Student: The target is a ParB N-terminal domain-containing protein from Bacillota, possibly just one domain of it. The site spans I7 to D23, plus helical faces around E27 to K34 and H58 to L66.

The target sequence: KIRDIPISKIDVVPYHPFHVLMDEDMEQLVESIKRNGVMTPATVRLKEDGRYELISGHRRKKACELAGLETLKCEVKEL

The starting antibody Fv: VH: EVQLVQSGAEVKKPGESLKISCKGSGYSLTYDLISWVRQMPGKGLEWMGFIYPRNSETNYAPSFQGQVTISADKSISTAYLQWSSLKASDTAMYYCARTGNTFAAGEFDSWGQGTLVTVSS VL: DIQMTQSPSSLSASVGDRVTITCRASQSVFILLAWYQQKPGKAPKLLIYAADNLHSGVPSRFSGSGSGTDFTLTISSLQPEDFATYYCQQFYSEPLTFGQGTKVEIK

Structure prediction before any mutation:
């Protein structure tokens, strides 16, 4: 099931922002998201506290944040 | 809402040790990057380094490497900045600041109130 | 290390004026640039992130622009409460670095 999940509710473990390195591909991703929005959903799981944990899409999450978006298109997985 | 609460002002003499703290109020800072930022009297802001409390990963700005120790105790949601031997030139305001794991591209979205450290004989 | 240079170092302006502060990076930081406001005796406060995104709760008279090496913070109509020092900060690569600050005084 695909939803727009508030980025503020998505936990990233064990990663922190500087583990996602900036390179030319990343810069182009940010520009594409600013123009076109996010096409491919990231993957999250719902946690017991009502928050989400990011399973995949770390580059996409960082790019959305840099593009100024407050939500991330996500597929919510049962794990 | 995120609140970072720092320990109180310190007046010390050269050669003394010091450890100041930054506590996440009402939340765990385990998954945030916690940076320390120095502001010398009348001067600008200097990033000293960060810790990622989840795994204790640290990174220091070159000018602070070997000069201070950044650590954390995630069980009490607290980060620390520590000197083994203070110098008069360490007199400054010290801020902790967070880059939130959950909404973070690297900017500092929350700051502690600051801890004034005065080192004089 | 990426050096951040702000201009001017200080300025005086009247309430209602448009104020522009610039920040130049010694090498490209793409859009990974933040602006902070610091009032005397207070901790810095985030205004703008990723060059042009207004942080929640920040008045709309503040705006940011730029990419690469040249960035601008604009206050469209200066208010008395905007007396402060403003800092840019790059978060493209470690070590994270700040500009030297721009002090804005209200005439």

Tutor: Every structure and outcome here is a computed prediction, with nothing measured. H: and L: mark the binder's heavy and light chains, each numbered sequentially, and unprefixed residues are the target's. The baseline is the best design so far.

Student: What happens to binding in the first trial, with H:L33S, L:N53L and L:E94I?

Tutor: It is predicted to drop sharply. H:L33 lies against H16, P17 and F18, L:N53 hydrogen-bonds to the L66 backbone, and L:E94 grazes F18. The variant has no reliable placement, so lost packing and a lost hydrogen bond are only suspects.

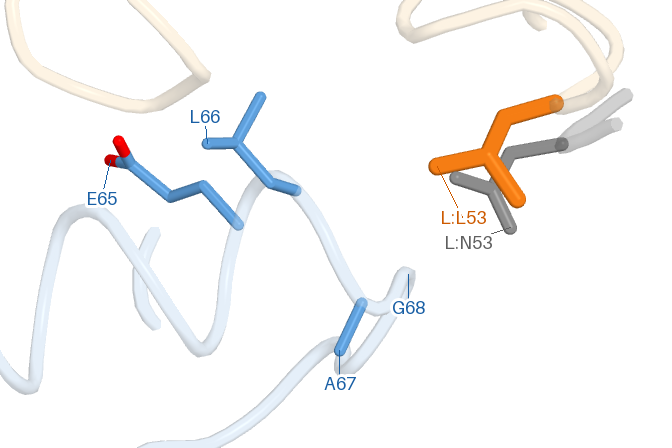
L:N53L near target E65 to G68, with the old side chain gray, the new one orange and target residues blue. Each close-up shows one of several predicted models, with close polar atoms joined by dashes; the discussion ignores those that don't recur across predictions.

Student: What would you expect H:Y31A with L:N53A to do?

Tutor: Probably weaken predicted binding greatly. Alanine has neither the ring that H:Y31 rests on V13 nor the amide that L:N53 offers L66. The pose is uncertain, and either loss could matter.

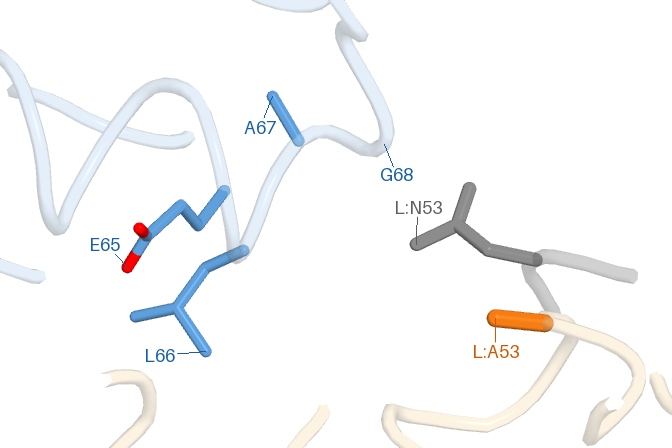
L:N53A near target E65 to G68.

Student: Is predicted binding better after L:F30R?

Tutor: No, it is predicted to be far worse. L:F30, in CDR-L1, covers M22, E27, V30 and E31. Arginine yields no trustworthy pose despite the glutamates, suggesting this patch needs nonpolar cover more than opposite charge.

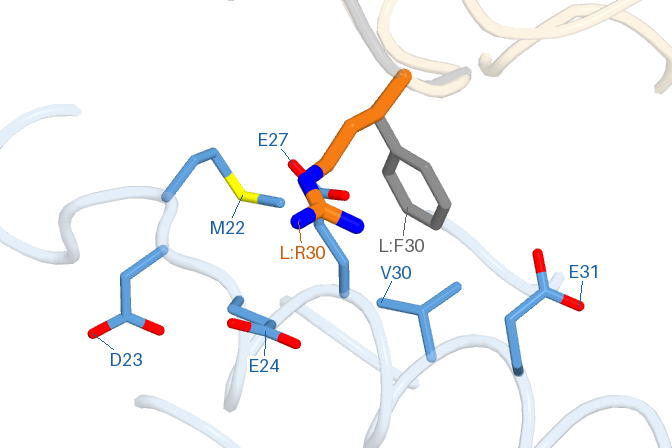
L:F30R, overlaid on the earlier pose, near target M22, E27, V30 and E31.

Student: Is the variant with H:L33H and H:A104D expected to bind less well than the baseline?

Tutor: Yes, much weaker binding is predicted. Histidine makes the contact with P17 and F18 more polar, and aspartate may repel E65, which hydrogen-bonds to the H:A104 backbone. Without a dependable structure, both explanations are guesses.

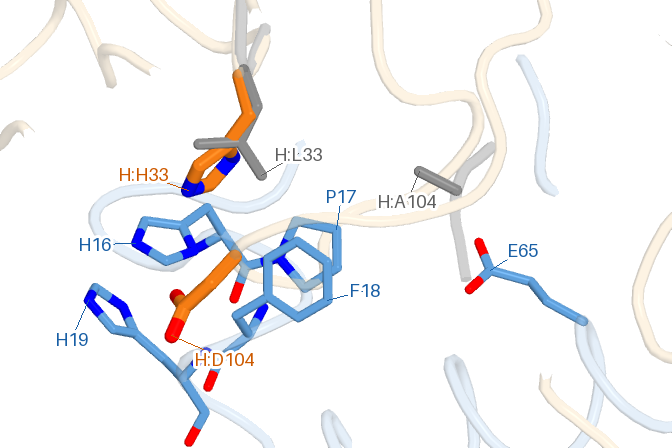
H:A104D and H:L33H, overlaid on the earlier pose, near target H16 to H19 and E65.

Student: What happens with H:E57Y and L:F30R?

Tutor: Predicted binding falls steeply, and the pose is unresolved. Tyrosine removes the carboxylate that hydrogen-bonds to H16 and H19, but L:F30R already does badly alone, so tyrosine's share is unknown.

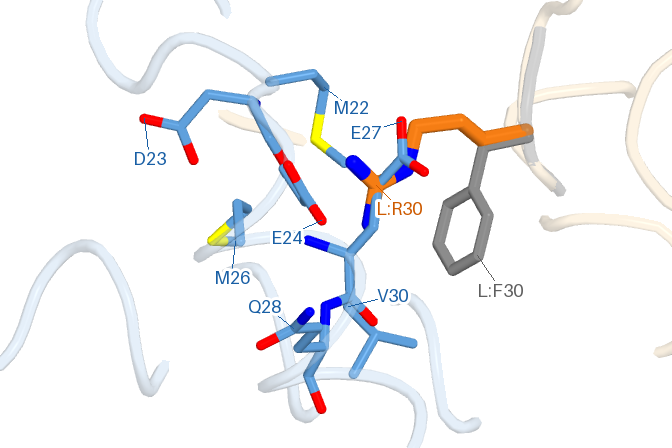
L:F30R, overlaid on the earlier pose, near target M22, E27 and V30.

Student: What should H:N101K, H:F103N and H:A104L do together?

Tutor: They are expected to weaken binding severely. In CDR-H3, H:N101 hydrogen-bonds to the V12 and Y15 backbones, H:F103 rests on I7, and the H:A104 backbone bonds to E65. No convincing pose emerges, and the three effects cannot be separated.

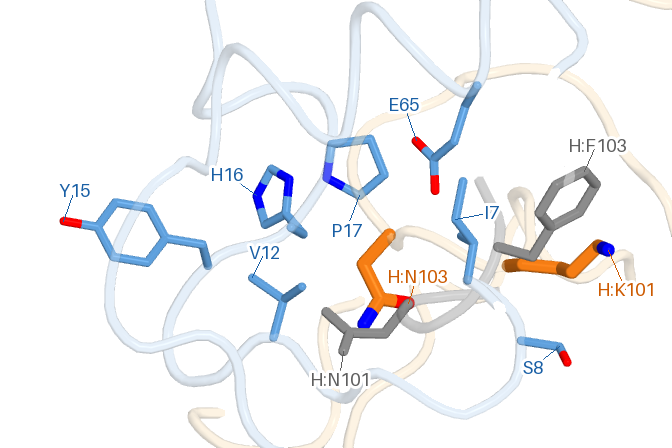
H:N101K and H:F103N, overlaid on the earlier pose, near target I7, V12 and Y15.

Student: Is predicted binding better after H:G106M?

Tutor: No, the prediction is worse. This CDR-H3 glycine just brushes P17 and F18. Methionine leaves the placement in doubt, perhaps because it crowds the site or restricts the loop.

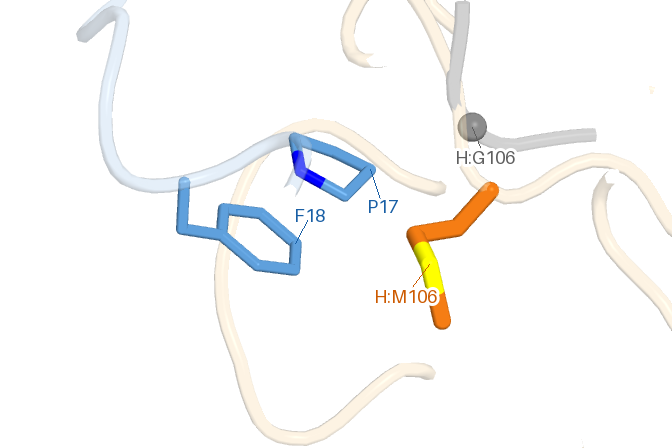
H:G106M near target P17 and F18.

Student: Is weaker binding expected from H:Y52M with L:F30M?

Tutor: Yes, it is predicted to be far weaker. H:Y52 lies against Y15 and H16 and hydrogen-bonds to the Y15 backbone. Flexible methionines may replace both rings poorly, but the complex is too uncertain to say which matters.

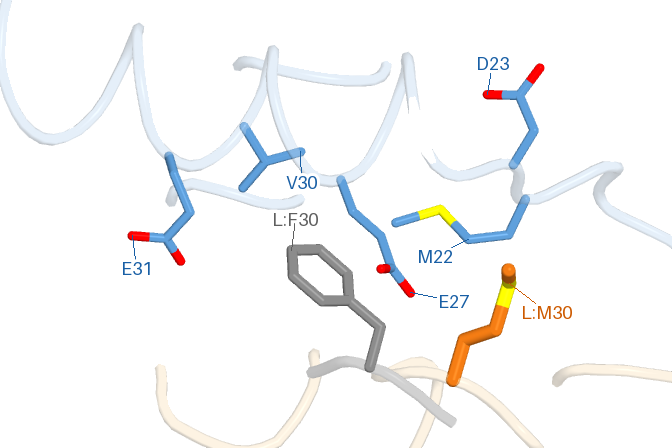
L:F30M near target M22, E27, V30 and E31.

Student: What happens with H:E57Q?

Tutor: Modelled binding drops sharply, with no credible pose. Glutamine keeps the size of this CDR-H2 glutamate but loses its charge, so H16 and H19 seem to need a carboxylate partner.

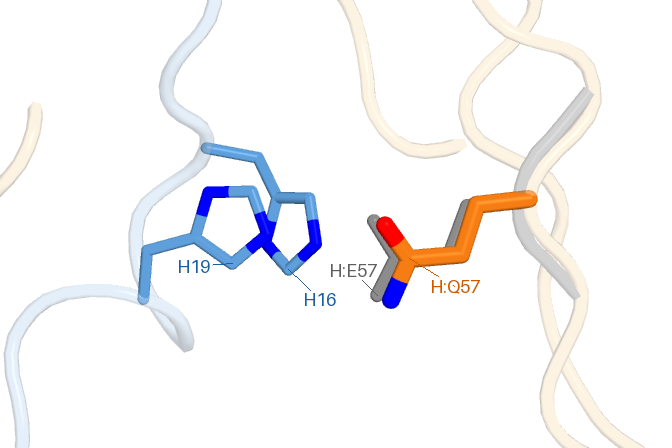
H:E57Q, overlaid on the earlier pose, near target H16 and H19.

Student: What would you expect from L:V29I with L:E94L?

Tutor: Stronger binding is predicted, and both enter the baseline. In CDR-L3, leucine packs against F18, which glutamate only skimmed, while L:29 has no lasting target contact either way. A nonpolar neighbor for that ring is the plausible reason, though neither substitution is isolated.

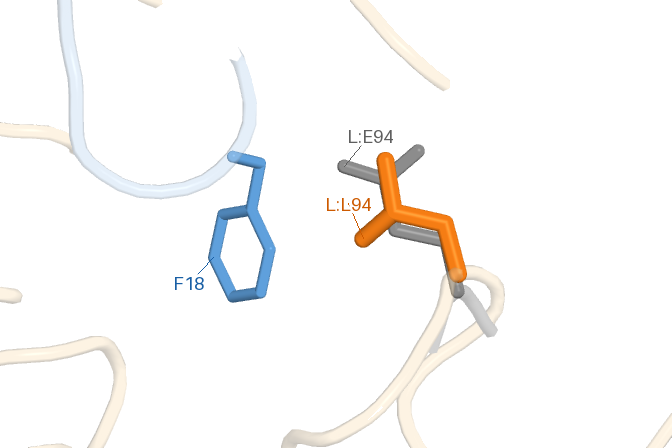
L:E94L near target F18.

Student: Is predicted binding better after H:N55D, H:T99I and H:A104L?

Tutor: Yes, the prediction is better, and all three are kept. Where alanine now makes only glancing contact, H:L104 nestles among V12, H16, P17, V20, H58, K61 and K62, its backbone bonding to E65. H:I99 turns a light touch on P17 into packing, and H:D55 loses a faint contact with P14.

Nearby, H:Y52 and H:R54 engage P14, while H:N101 trades earlier hydrogen bonds for a backbone-to-backbone one with V12. Filling the pocket looks useful, but credit stays with the set: H:A104L also appears in a trial predicted to be far worse.

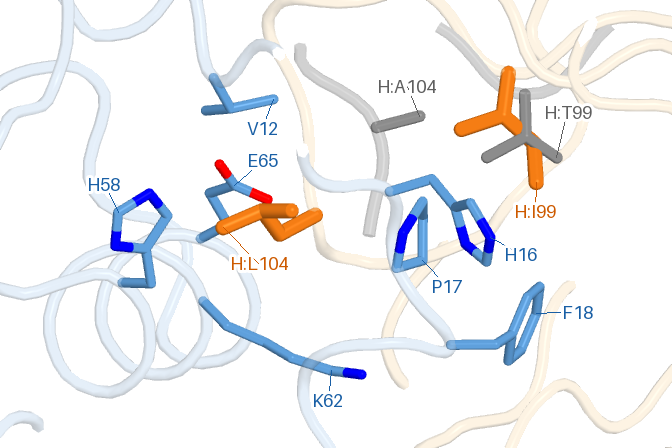
H:A104L and H:T99I, with the old binder overlaid on the new pose, near target V12, P17, H58 and K62.

Student: Is the L:L32V variant expected to bind less well than the baseline?

Tutor: No, comparable binding is predicted, and the baseline keeps leucine. Valine still reaches M22 and L66, so this CDR-L1 position seems to tolerate a smaller nonpolar side chain.

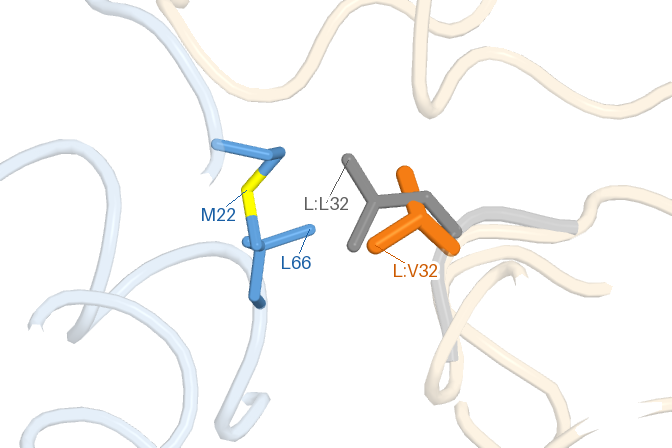
L:L32V near target M22 and L66.

Student: What happens with H:N101P?

Tutor: Predicted binding goes up, and proline joins the baseline. The backbone hydrogen bond with V12 persists, and L:F91 loses contact with L66. The contacts don't explain the gain; proline may stiffen the loop in its bound shape.

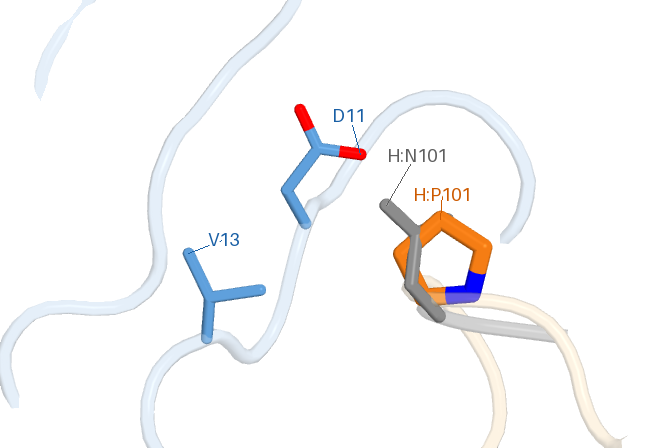
H:N101P near target D11 and V13.

Student: What should H:L104F with H:G106V do?

Tutor: They are expected to weaken binding. Phenylalanine occupies much the same pocket, losing H16 and adding packing on E65, while valine presses on P17 and F18. H:L33 shifts from F18 to P17, and H:F50 leaves H16. Extra bulk at either position may be displacing neighbors, which would also fit H:G106M.

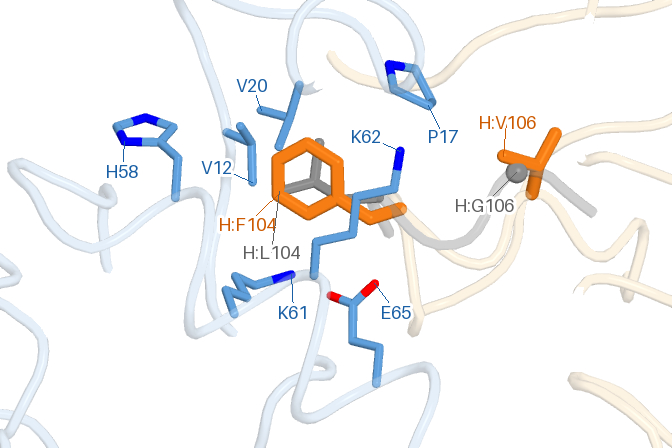
H:L104F and H:G106V near target V12, P17, V20, H58 and K62.

Student: Is predicted binding better after H:Y31V?

Tutor: No, it is predicted to be far worse. Valine in CDR-H1 loses the tyrosine's contact with V13, and H:L33 and H:F50 slip off H16. A new salt bridge from L:D52 to K34 apparently cannot compensate. The ring's reach seems important, consistent with the trial containing H:Y31A.

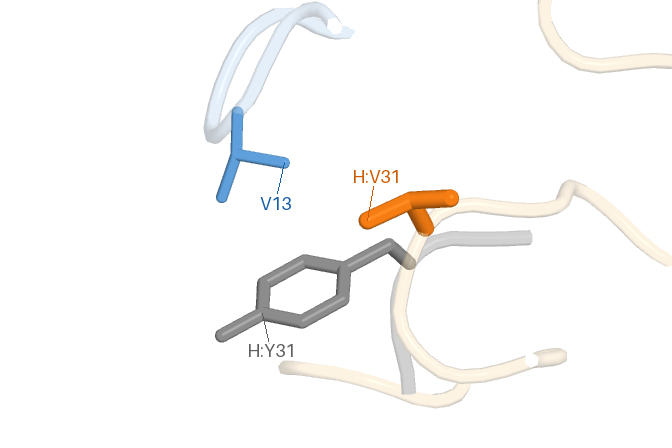
H:Y31V near target V13.

Student: Is weaker binding expected from H:R54D with H:G100S?

Tutor: Yes, much weaker binding is predicted. Aspartate loses the arginine's packing on P14. H:S100 gains a backbone hydrogen bond to Y15, but H:I99 leaves P17, and H:L33 and H:F50 leave H16. Either substitution could cause that rearrangement.

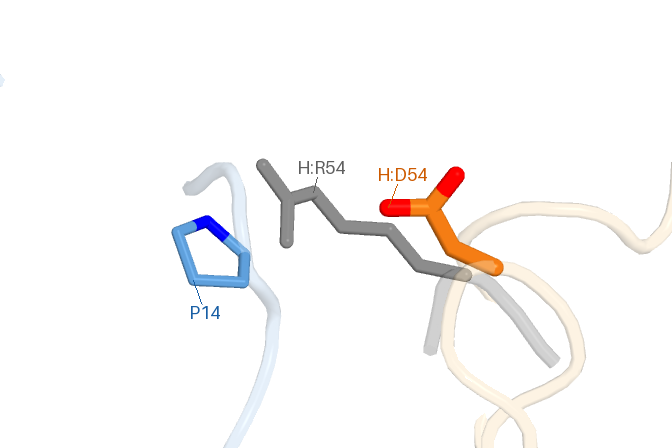
H:R54D near target P14.

Student: Which design is best overall?

Tutor: The one carrying L:V29I, L:E94L, H:N55D, H:T99I, H:A104L and H:N101P. It is predicted to bind far better than the start, with a confidently modelled interface.

Its sequence: VH: EVQLVQSGAEVKKPGESLKISCKGSGYSLTYDLISWVRQMPGKGLEWMGFIYPRDSETNYAPSFQGQVTISADKSISTAYLQWSSLKASDTAMYYCARIGPTFLAGEFDSWGQGTLVTVSS VL: DIQMTQSPSSLSASVGDRVTITCRASQSIFILLAWYQQKPGKAPKLLIYAADNLHSGVPSRFSGSGSGTDFTLTISSLQPEDFATYYCQQFYSLPLTFGQGTKVEIK

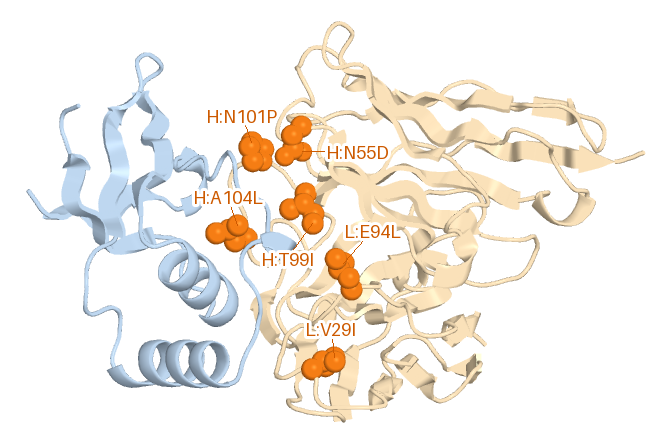
The final complex, with the target pale blue, the binder pale orange and side chains that differ from the start as orange spheres.

Student: What does this target want from a binder?

Tutor: The predictions favor nonpolar packing around P17 and F18, from H:L33, H:F50, H:I99, L:F91, L:L94 and L:L96, with leucine at H:104 in the pocket between V12, V20, H58 and K62. Substitutions made alone support tyrosine at H:31 against V13, phenylalanine at L:30 over V30, glutamate at H:57 for H16 and H19, proline at H:101 and glycine at H:106. L:32 accepts leucine or valine.

Less certainly, they favor keeping H:Y52 and H:R54 on P14, H:F103 on I7, and the hydrogen bond from L:N53 to L66. They argue against neutralizing H:E57, shrinking H:Y31, putting arginine at L:30, or adding bulk at H:106.